Our target is the DUF1905 domain-containing protein from Aureicoccus marinus, and the chain we work with is: MTYQFSGKVWKSGENAGWVFVSLPKDIAKEIRKTLQWQEEGWGRMKATAITKHKEWETAIWFDKKQDTYLLPLKAEIRKKAQIELGDIIEVEVKL

The binder is a 64-residue minibinder, and it starts as: MSDEEIIAALAEIAKEKIKEMGKDVSEYKLNFADYDSEEGTALLVFGNKGEQLHFFLPASALFQ

Everything that follows, structures and binding outcomes alike, is computed by a model; none of it has been measured.

Round one is a single change, E38A. E38 sits in the loop after the binder's first interface strand. It lies against the target's A75 and K79, and forms a salt bridge with K79. The predicted binding outlook for E38A is likely neutral, so the parent sequence, our name for the best design so far, stays as it was. A38 keeps only a light touch on A75, and nearby D34 loses its packing on the target's K74. The likely reading is that this salt bridge, out at the edge, adds little.

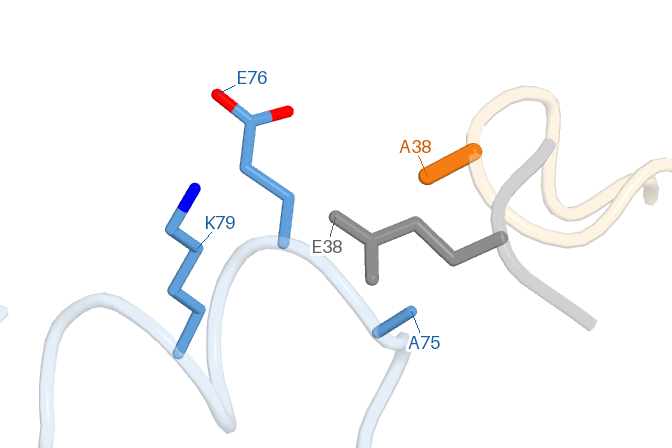
Close-up of E38A, with the old side chain in gray, the new one in orange, and the target's A75, E76 and K79 in blue. Dashes in these pictures mark polar contacts in a single prediction; the discussion ignores those that don't recur across predictions.

Round two is N31M, on strand 1 of the binder. N31 only grazes the target here, near W42, G43 and R44. Versus the parent sequence, N31M is predicted to bind better, and it is carried forward. M31 now rests against W42. My inference is simple: a greasy methionine suits the face of a tryptophan better than a polar asparagine does.

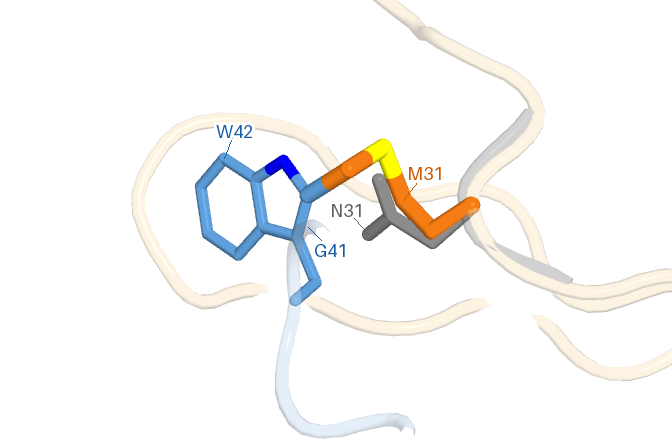
Close-up of N31M, with the old binder laid onto the new pose and the target's G41 and W42 shown.

Round three makes two changes, A42E + K49R. A42, on strand 2, lightly touches the target's W18. K49, in the next loop, has no lasting contact with the target. Checked in silico, the pair looks like a severe binder downgrade, and the parent sequence stands. The model finds no pose it trusts, so there are no new contacts to read. A bulky charged side chain replacing a small one beside W18 is a plausible culprit, but the two changes came together.

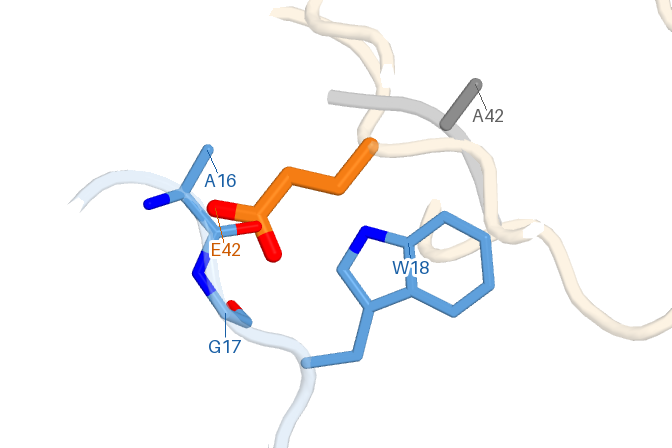
Close-up of A42E, with the target's A16, G17 and W18 shown.

Round four is H54P, on strand 3. H54 packs against the target's W61 and hydrogen-bonds to D63. The predicted binding outcome for H54P, with the parent sequence as the point of comparison, is a wash, and the parent is kept. P54 has no steady contact of its own. Elsewhere, F32 picks up packing on A59, and the backbone of G50 gains a hydrogen bond to K64. Those gains may offset the loss, which would mean the histidine was not earning much.

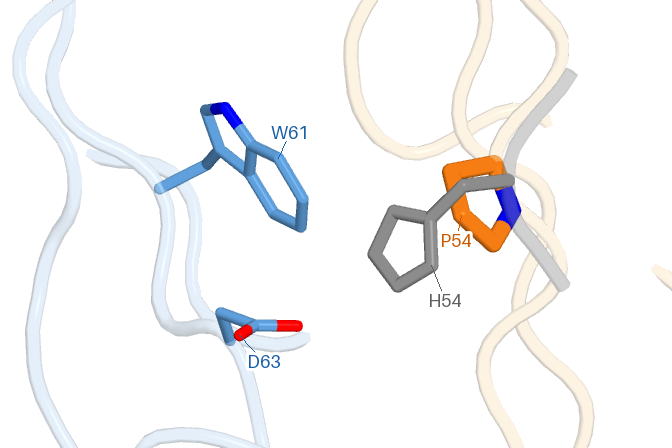
Close-up of H54P, with the target's W61 and D63 shown.

Round five is Q52E, also on strand 3. The side chain of Q52 hydrogen-bonds to the target's backbone at F62 and K64, and it packs against K64. We try Q52E, and predicted binding drops sharply, per the model. The parent sequence stays. No reliable pose comes back, so the reason is inferred: glutamic acid has nearly the same size, but it swaps a neutral amide for a negative charge, with the target's D63 close by.

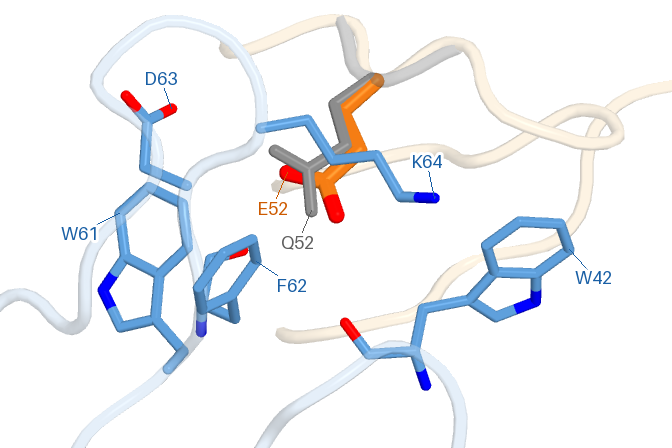
Close-up of Q52E, with the variant laid onto the earlier design's pose and the target's W42, W61, F62, D63 and K64 shown.

Round six returns to that position with G50E + Q52W. G50, in the loop just before strand 3, only brushes K64; Q52 has the backbone hydrogen bonds we just met. As far as predicted binding goes, G50E + Q52W is detrimental, though less drastically than the last round, and the parent sequence remains. E50 still only brushes K64. W52 packs on W42, G43 and W61, but its hydrogen bonds to F62 and K64 are gone. D36 also loses packing on K74, and the backbone of Y35 loses its hydrogen bond there. It seems that added aromatic surface doesn't replace what the amide was doing, although G50E can't be ruled out as a contributor.

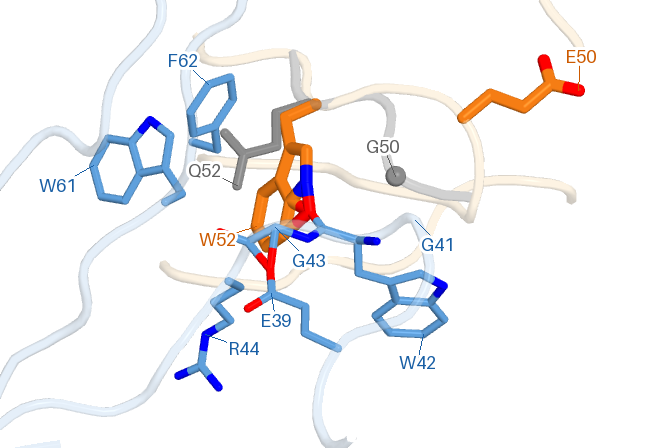
Close-up of G50E and Q52W, with the old binder laid onto the new pose and the target's E39, G41, W42, G43, R44, W61 and F62 shown.

Round seven is K29R + G50K. K29, at the start of strand 1, has no steady contact with the target, and G50 still just grazes K64. The predicted outlook for K29R + G50K is likely positive, and both changes are carried forward. R29 now packs on G41, while K50 makes no lasting contact. The arginine's longer reach is the visible candidate, but nothing separates the two.

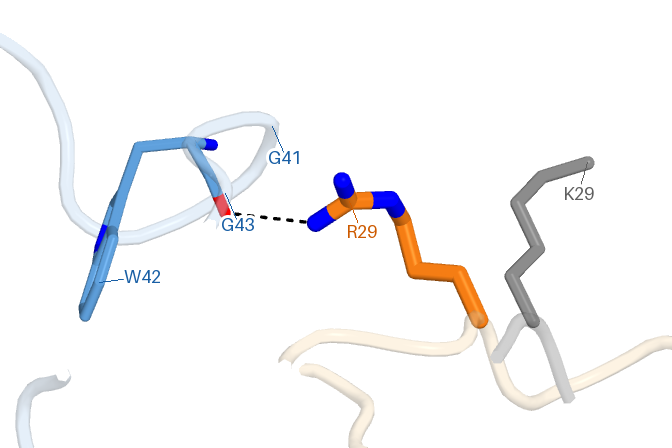
Close-up of K29R, with the target's G41, W42 and G43 shown.

Round eight has three changes, E38L + E51Q + P58E. In the current parent, E38 forms its salt bridge with K79 but also sits close to E76, a like charge. E51 brushes K64, and P58, on strand 3, brushes A16. Versus the parent sequence, the trio is predicted to bind worse, and the parent stays. L38 packs on A75 and E76 without the salt bridge; Q51 and E58 touch just what their predecessors touched. Losing that salt bridge was harmless in E38A, so it is a weak explanation, and the contacts don't offer a better one.

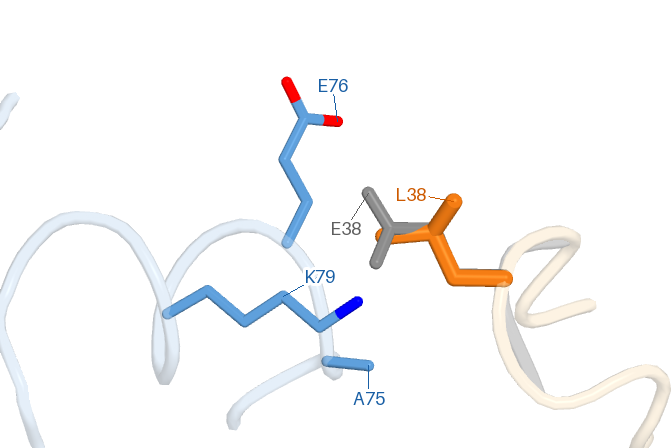
Close-up of E38L, with the target's A75, E76 and K79 shown.

Round nine is D34Y + L43F + K49R. D34, on strand 1, packs on W18 and K74 and forms a salt bridge with K74. L43, on strand 2, sits against W18, F20 and W61. K49 brushes K64. Checked in silico, this set looks like a major binder downgrade, so the parent sequence is unchanged. Y34 has plenty of contacts: W18, T58, P72 and K74, plus a hydrogen bond to T58. F43 covers the same three residues as the leucine, and R49 gains a backbone hydrogen bond to K64. What is missing is the negative charge facing K74, and that is my tentative explanation for the drop.

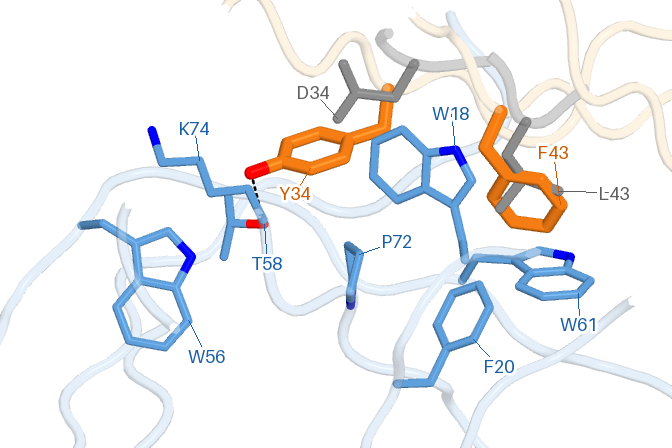
Close-up of D34Y and L43F, with the target's W18, F20, W56, T58, W61, P72 and K74 shown.

Round ten is D34G + Y35F + F56W. D34 has the same salt bridge to K74. Y35 reaches K74 through a backbone hydrogen bond. F56, on strand 3, packs into a patch made of S12, G13, A16, G17 and W18. The predicted binding outcome, with the parent sequence as the point of comparison, is a heavy loss, and the parent is kept. The model can't place these residues with confidence. Glycine again removes the charge facing K74, which fits the previous round, but F56W could matter just as much.

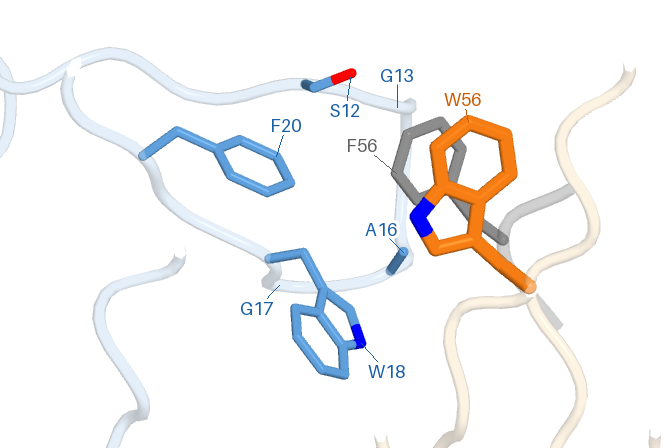
Close-up of F56W, with the target's S12, G13, A16, G17, W18 and F20 shown.

Round eleven is H54Y, alone. H54 currently keeps one steady contact, its hydrogen bond to D63. We try H54Y, and predicted binding rises, per the model, so tyrosine goes forward. Y54 hydrogen-bonds to both W61 and D63, and packs on W61 and L70. The likely reason is that tyrosine joins a broad aromatic ring to a polar hydroxyl, and this spot has uses for both.

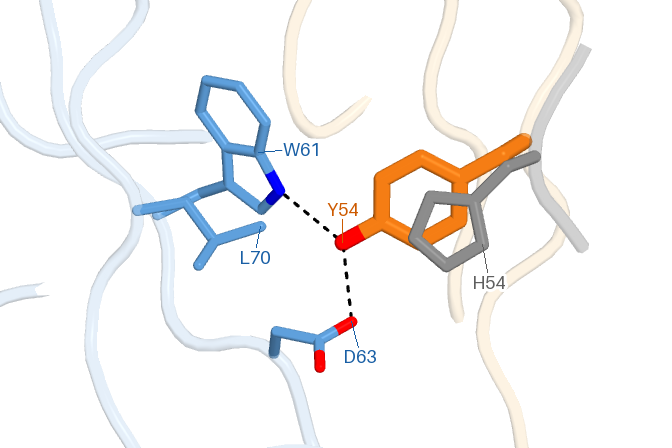
Close-up of H54Y, with the target's W61, D63 and L70 shown.

Round twelve is R29F + A33R + T41D. R29 has no steady target contact in this parent, and A33, also on strand 1, brushes R44. T41, on strand 2, packs on A16 and hydrogen-bonds to W18. As far as predicted binding goes, the trio is detrimental, and the parent sequence stays. F29 and R33 find no lasting contact, while D41 only skims A16, G17 and W18. Losing the threonine's hydrogen bond may be part of it, but the changes aren't separated.

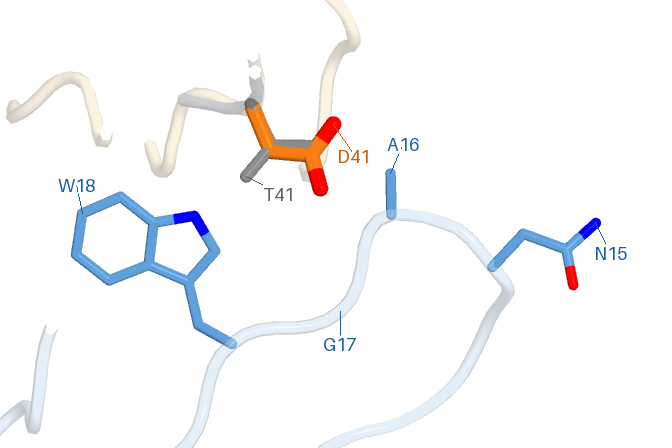
Close-up of T41D, with the target's N15, A16, G17 and W18 shown.

Round thirteen is D36N, on strand 1. D36 packs on W18 and K74, and its side chain hydrogen-bonds to the backbone of A75. The predicted outlook for D36N is strongly negative, and the parent sequence holds. There's no dependable pose to inspect. Still, asparagine is about the same size and also polar, so the obvious difference is the lost negative charge, next to the target's K74.

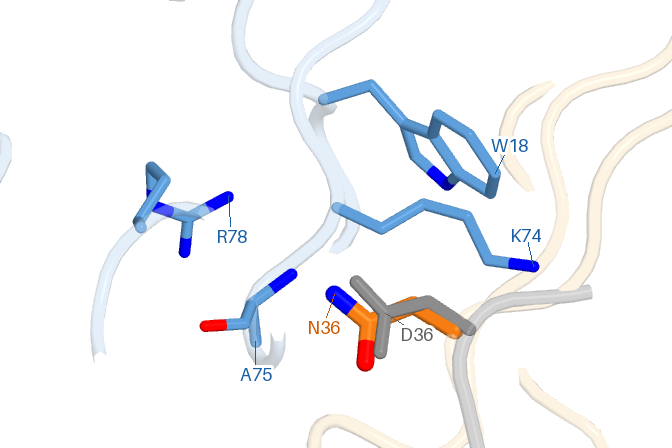
Close-up of D36N, with the variant laid onto the earlier design's pose and the target's W18, K74, A75 and R78 shown.

Round fourteen is D36Y + E39Y + Q52D. D36 and Q52 have the roles we've seen, and E39, in the loop after strand 1, packs on A75 and forms a salt bridge with R78. Versus the parent sequence, this combination is predicted to bind much worse, and it is dropped. Again the pose is unreliable. Two acids facing basic residues disappear, and a new acid arrives near D63, so charge is a reasonable suspect, with no way to divide the blame.

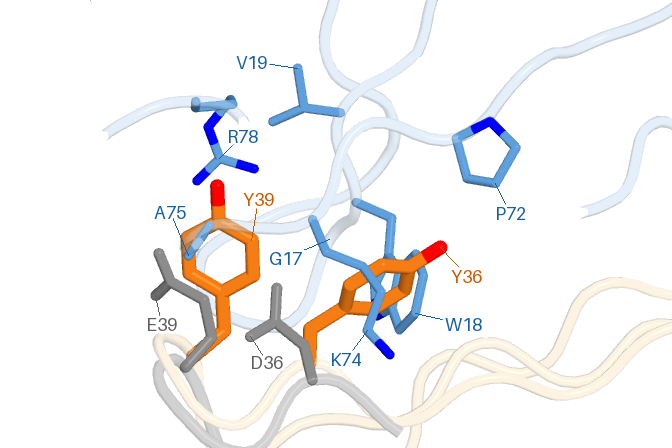
Close-up of D36Y and E39Y, with the variant laid onto the earlier design's pose and the target's G17, W18, V19, P72, K74, A75 and R78 shown.

Round fifteen is Y35L + E38K + F56L. Y35 holds its backbone hydrogen bond to K74, E38 its salt bridge to K79, and F56 packs on S12, A16, G17, W18 and F20. Checked in silico, the trio looks like a large binder downgrade, and the parent sequence remains. No trustworthy pose emerges. E38K sets a positive charge near K79, and F56L removes an aromatic ring beside W18; either could hurt.

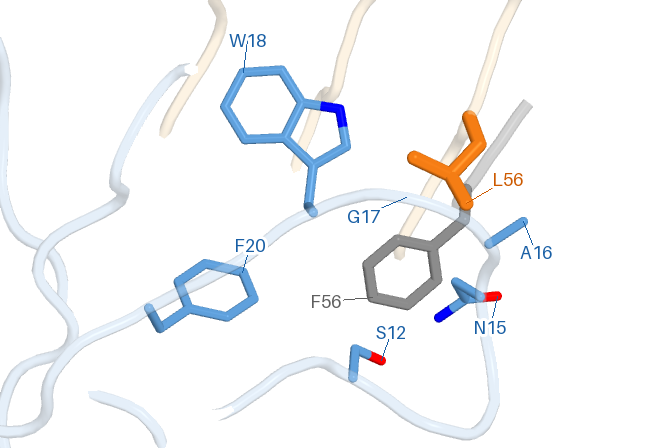
Close-up of F56L, with the target's S12, N15, A16, G17, W18 and F20 shown.

Round sixteen is R29D + D36F + Y54M. R29 has no steady contact; D36 and Y54 make the contacts already described, around K74 and A75 and around W61, D63 and L70. The predicted binding outcome against the parent sequence is a steep loss, and nothing is carried forward. The model has no settled pose here either. D36F discards the acid beside K74, and after D36N that is the likeliest contributor, though not a proven one.

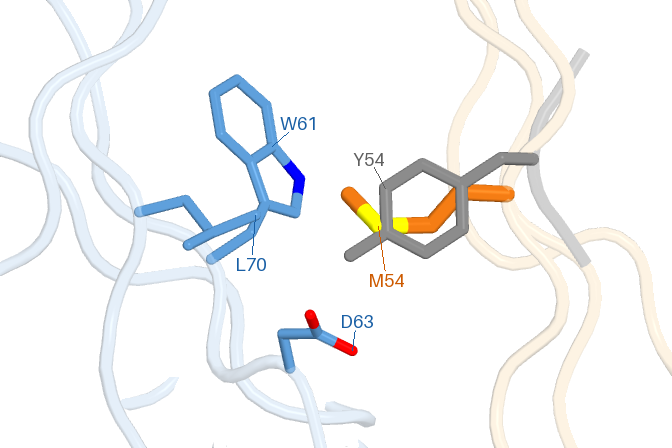
Close-up of Y54M, with the target's W61, D63 and L70 shown.

Round seventeen is R29D + D36E + F56W, with the same parent contacts at all three positions. We try it, and predicted binding drops a long way, per the model; the parent sequence stays. This time there is a pose. D29 packs on W42 and hydrogen-bonds to it, and E36 keeps its predecessor's contacts. W56, however, holds only S12 and W18, losing A16, G17 and F20. Perhaps tryptophan is too big for that patch, but the contacts alone don't account for so large a drop.

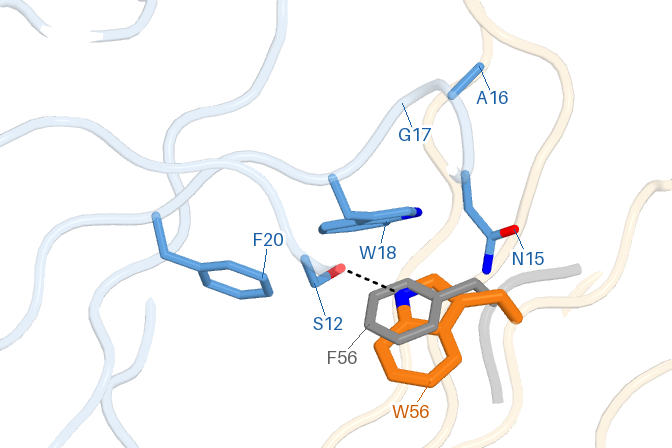
Close-up of F56W, with the target's S12, N15, A16, G17, W18 and F20 shown.

Round eighteen is G47A + N48S + F56Y. G47, at the end of strand 2, has no steady contact, N48 brushes K64, and F56 fills its usual patch. As far as predicted binding goes, the trio is beneficial, and all three changes are carried forward. Y56 keeps S12, A16, G17 and W18, gives up F20, and gains a hydrogen bond to S12. A47 packs on W42, and S48 brushes W42 and K64. F32 loses its packing on W18 and P72. The added hydroxyl is an attractive explanation, but the credit stays shared.

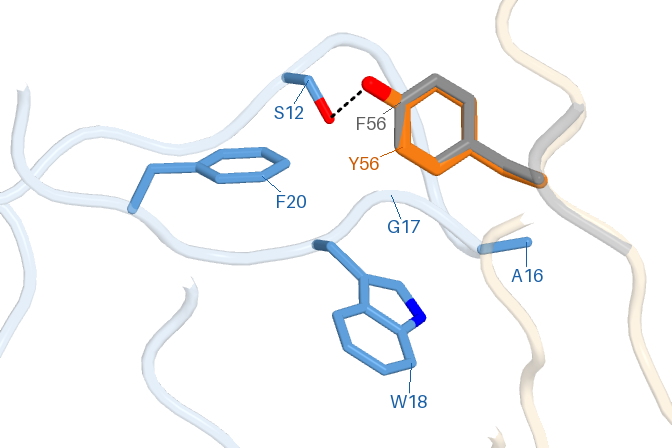
Close-up of F56Y, with the target's S12, A16, G17, W18 and F20 shown.

That parent sequence is the overall best, predicted to bind far better than the start. It carries K29R, N31M, G47A, N48S, G50K, H54Y and F56Y: MSDEEIIAALAEIAKEKIKEMGKDVSEYRLMFADYDSEEGTALLVFASKKEQLYFYLPASALFQ

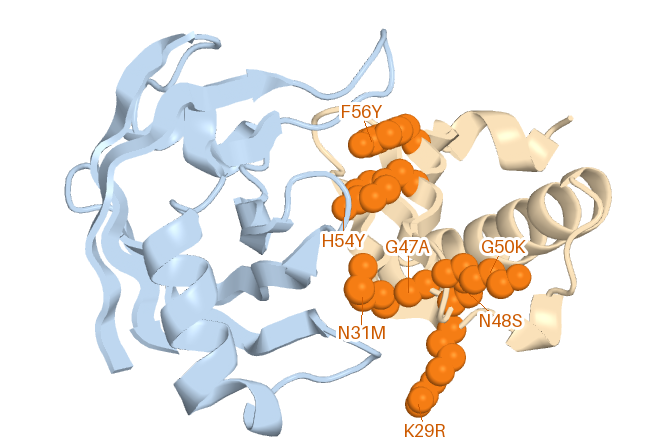
The whole final complex, with the target in pale blue, the binder in pale orange, and the side chains that differ from the start as orange spheres.

So what does this target want from a binder? The predictions favor acids on strand 1 facing K74. Position 36 is the firmest case: aspartate, since even asparagine alone is heavily penalized. Aspartate at 34 looks similar, but its replacements were only tried in company. Position 52 wants glutamine, whose side chain reaches the target's backbone; glutamate fails there on its own, and aspartate and tryptophan fail in combinations.

Around W61, D63 and L70, the predictions favor tyrosine at 54, a ring with a hydroxyl. The patch from S12 to W18 seems to want a phenylalanine-sized ring at 56, preferably tyrosine, while tryptophan and leucine appear only in losing sets. Near W42, methionine at 31 helps by itself; arginine at 29 and alanine at 47 may help too. Leucine at 43 and valine at 45 cover W61, and valine was never tested.

Position 38 is more forgiving, at least of alanine. What to avoid, then, is giving up the acids near K74, putting an acid at 52, and trusting a new contact to make up for a lost polar one.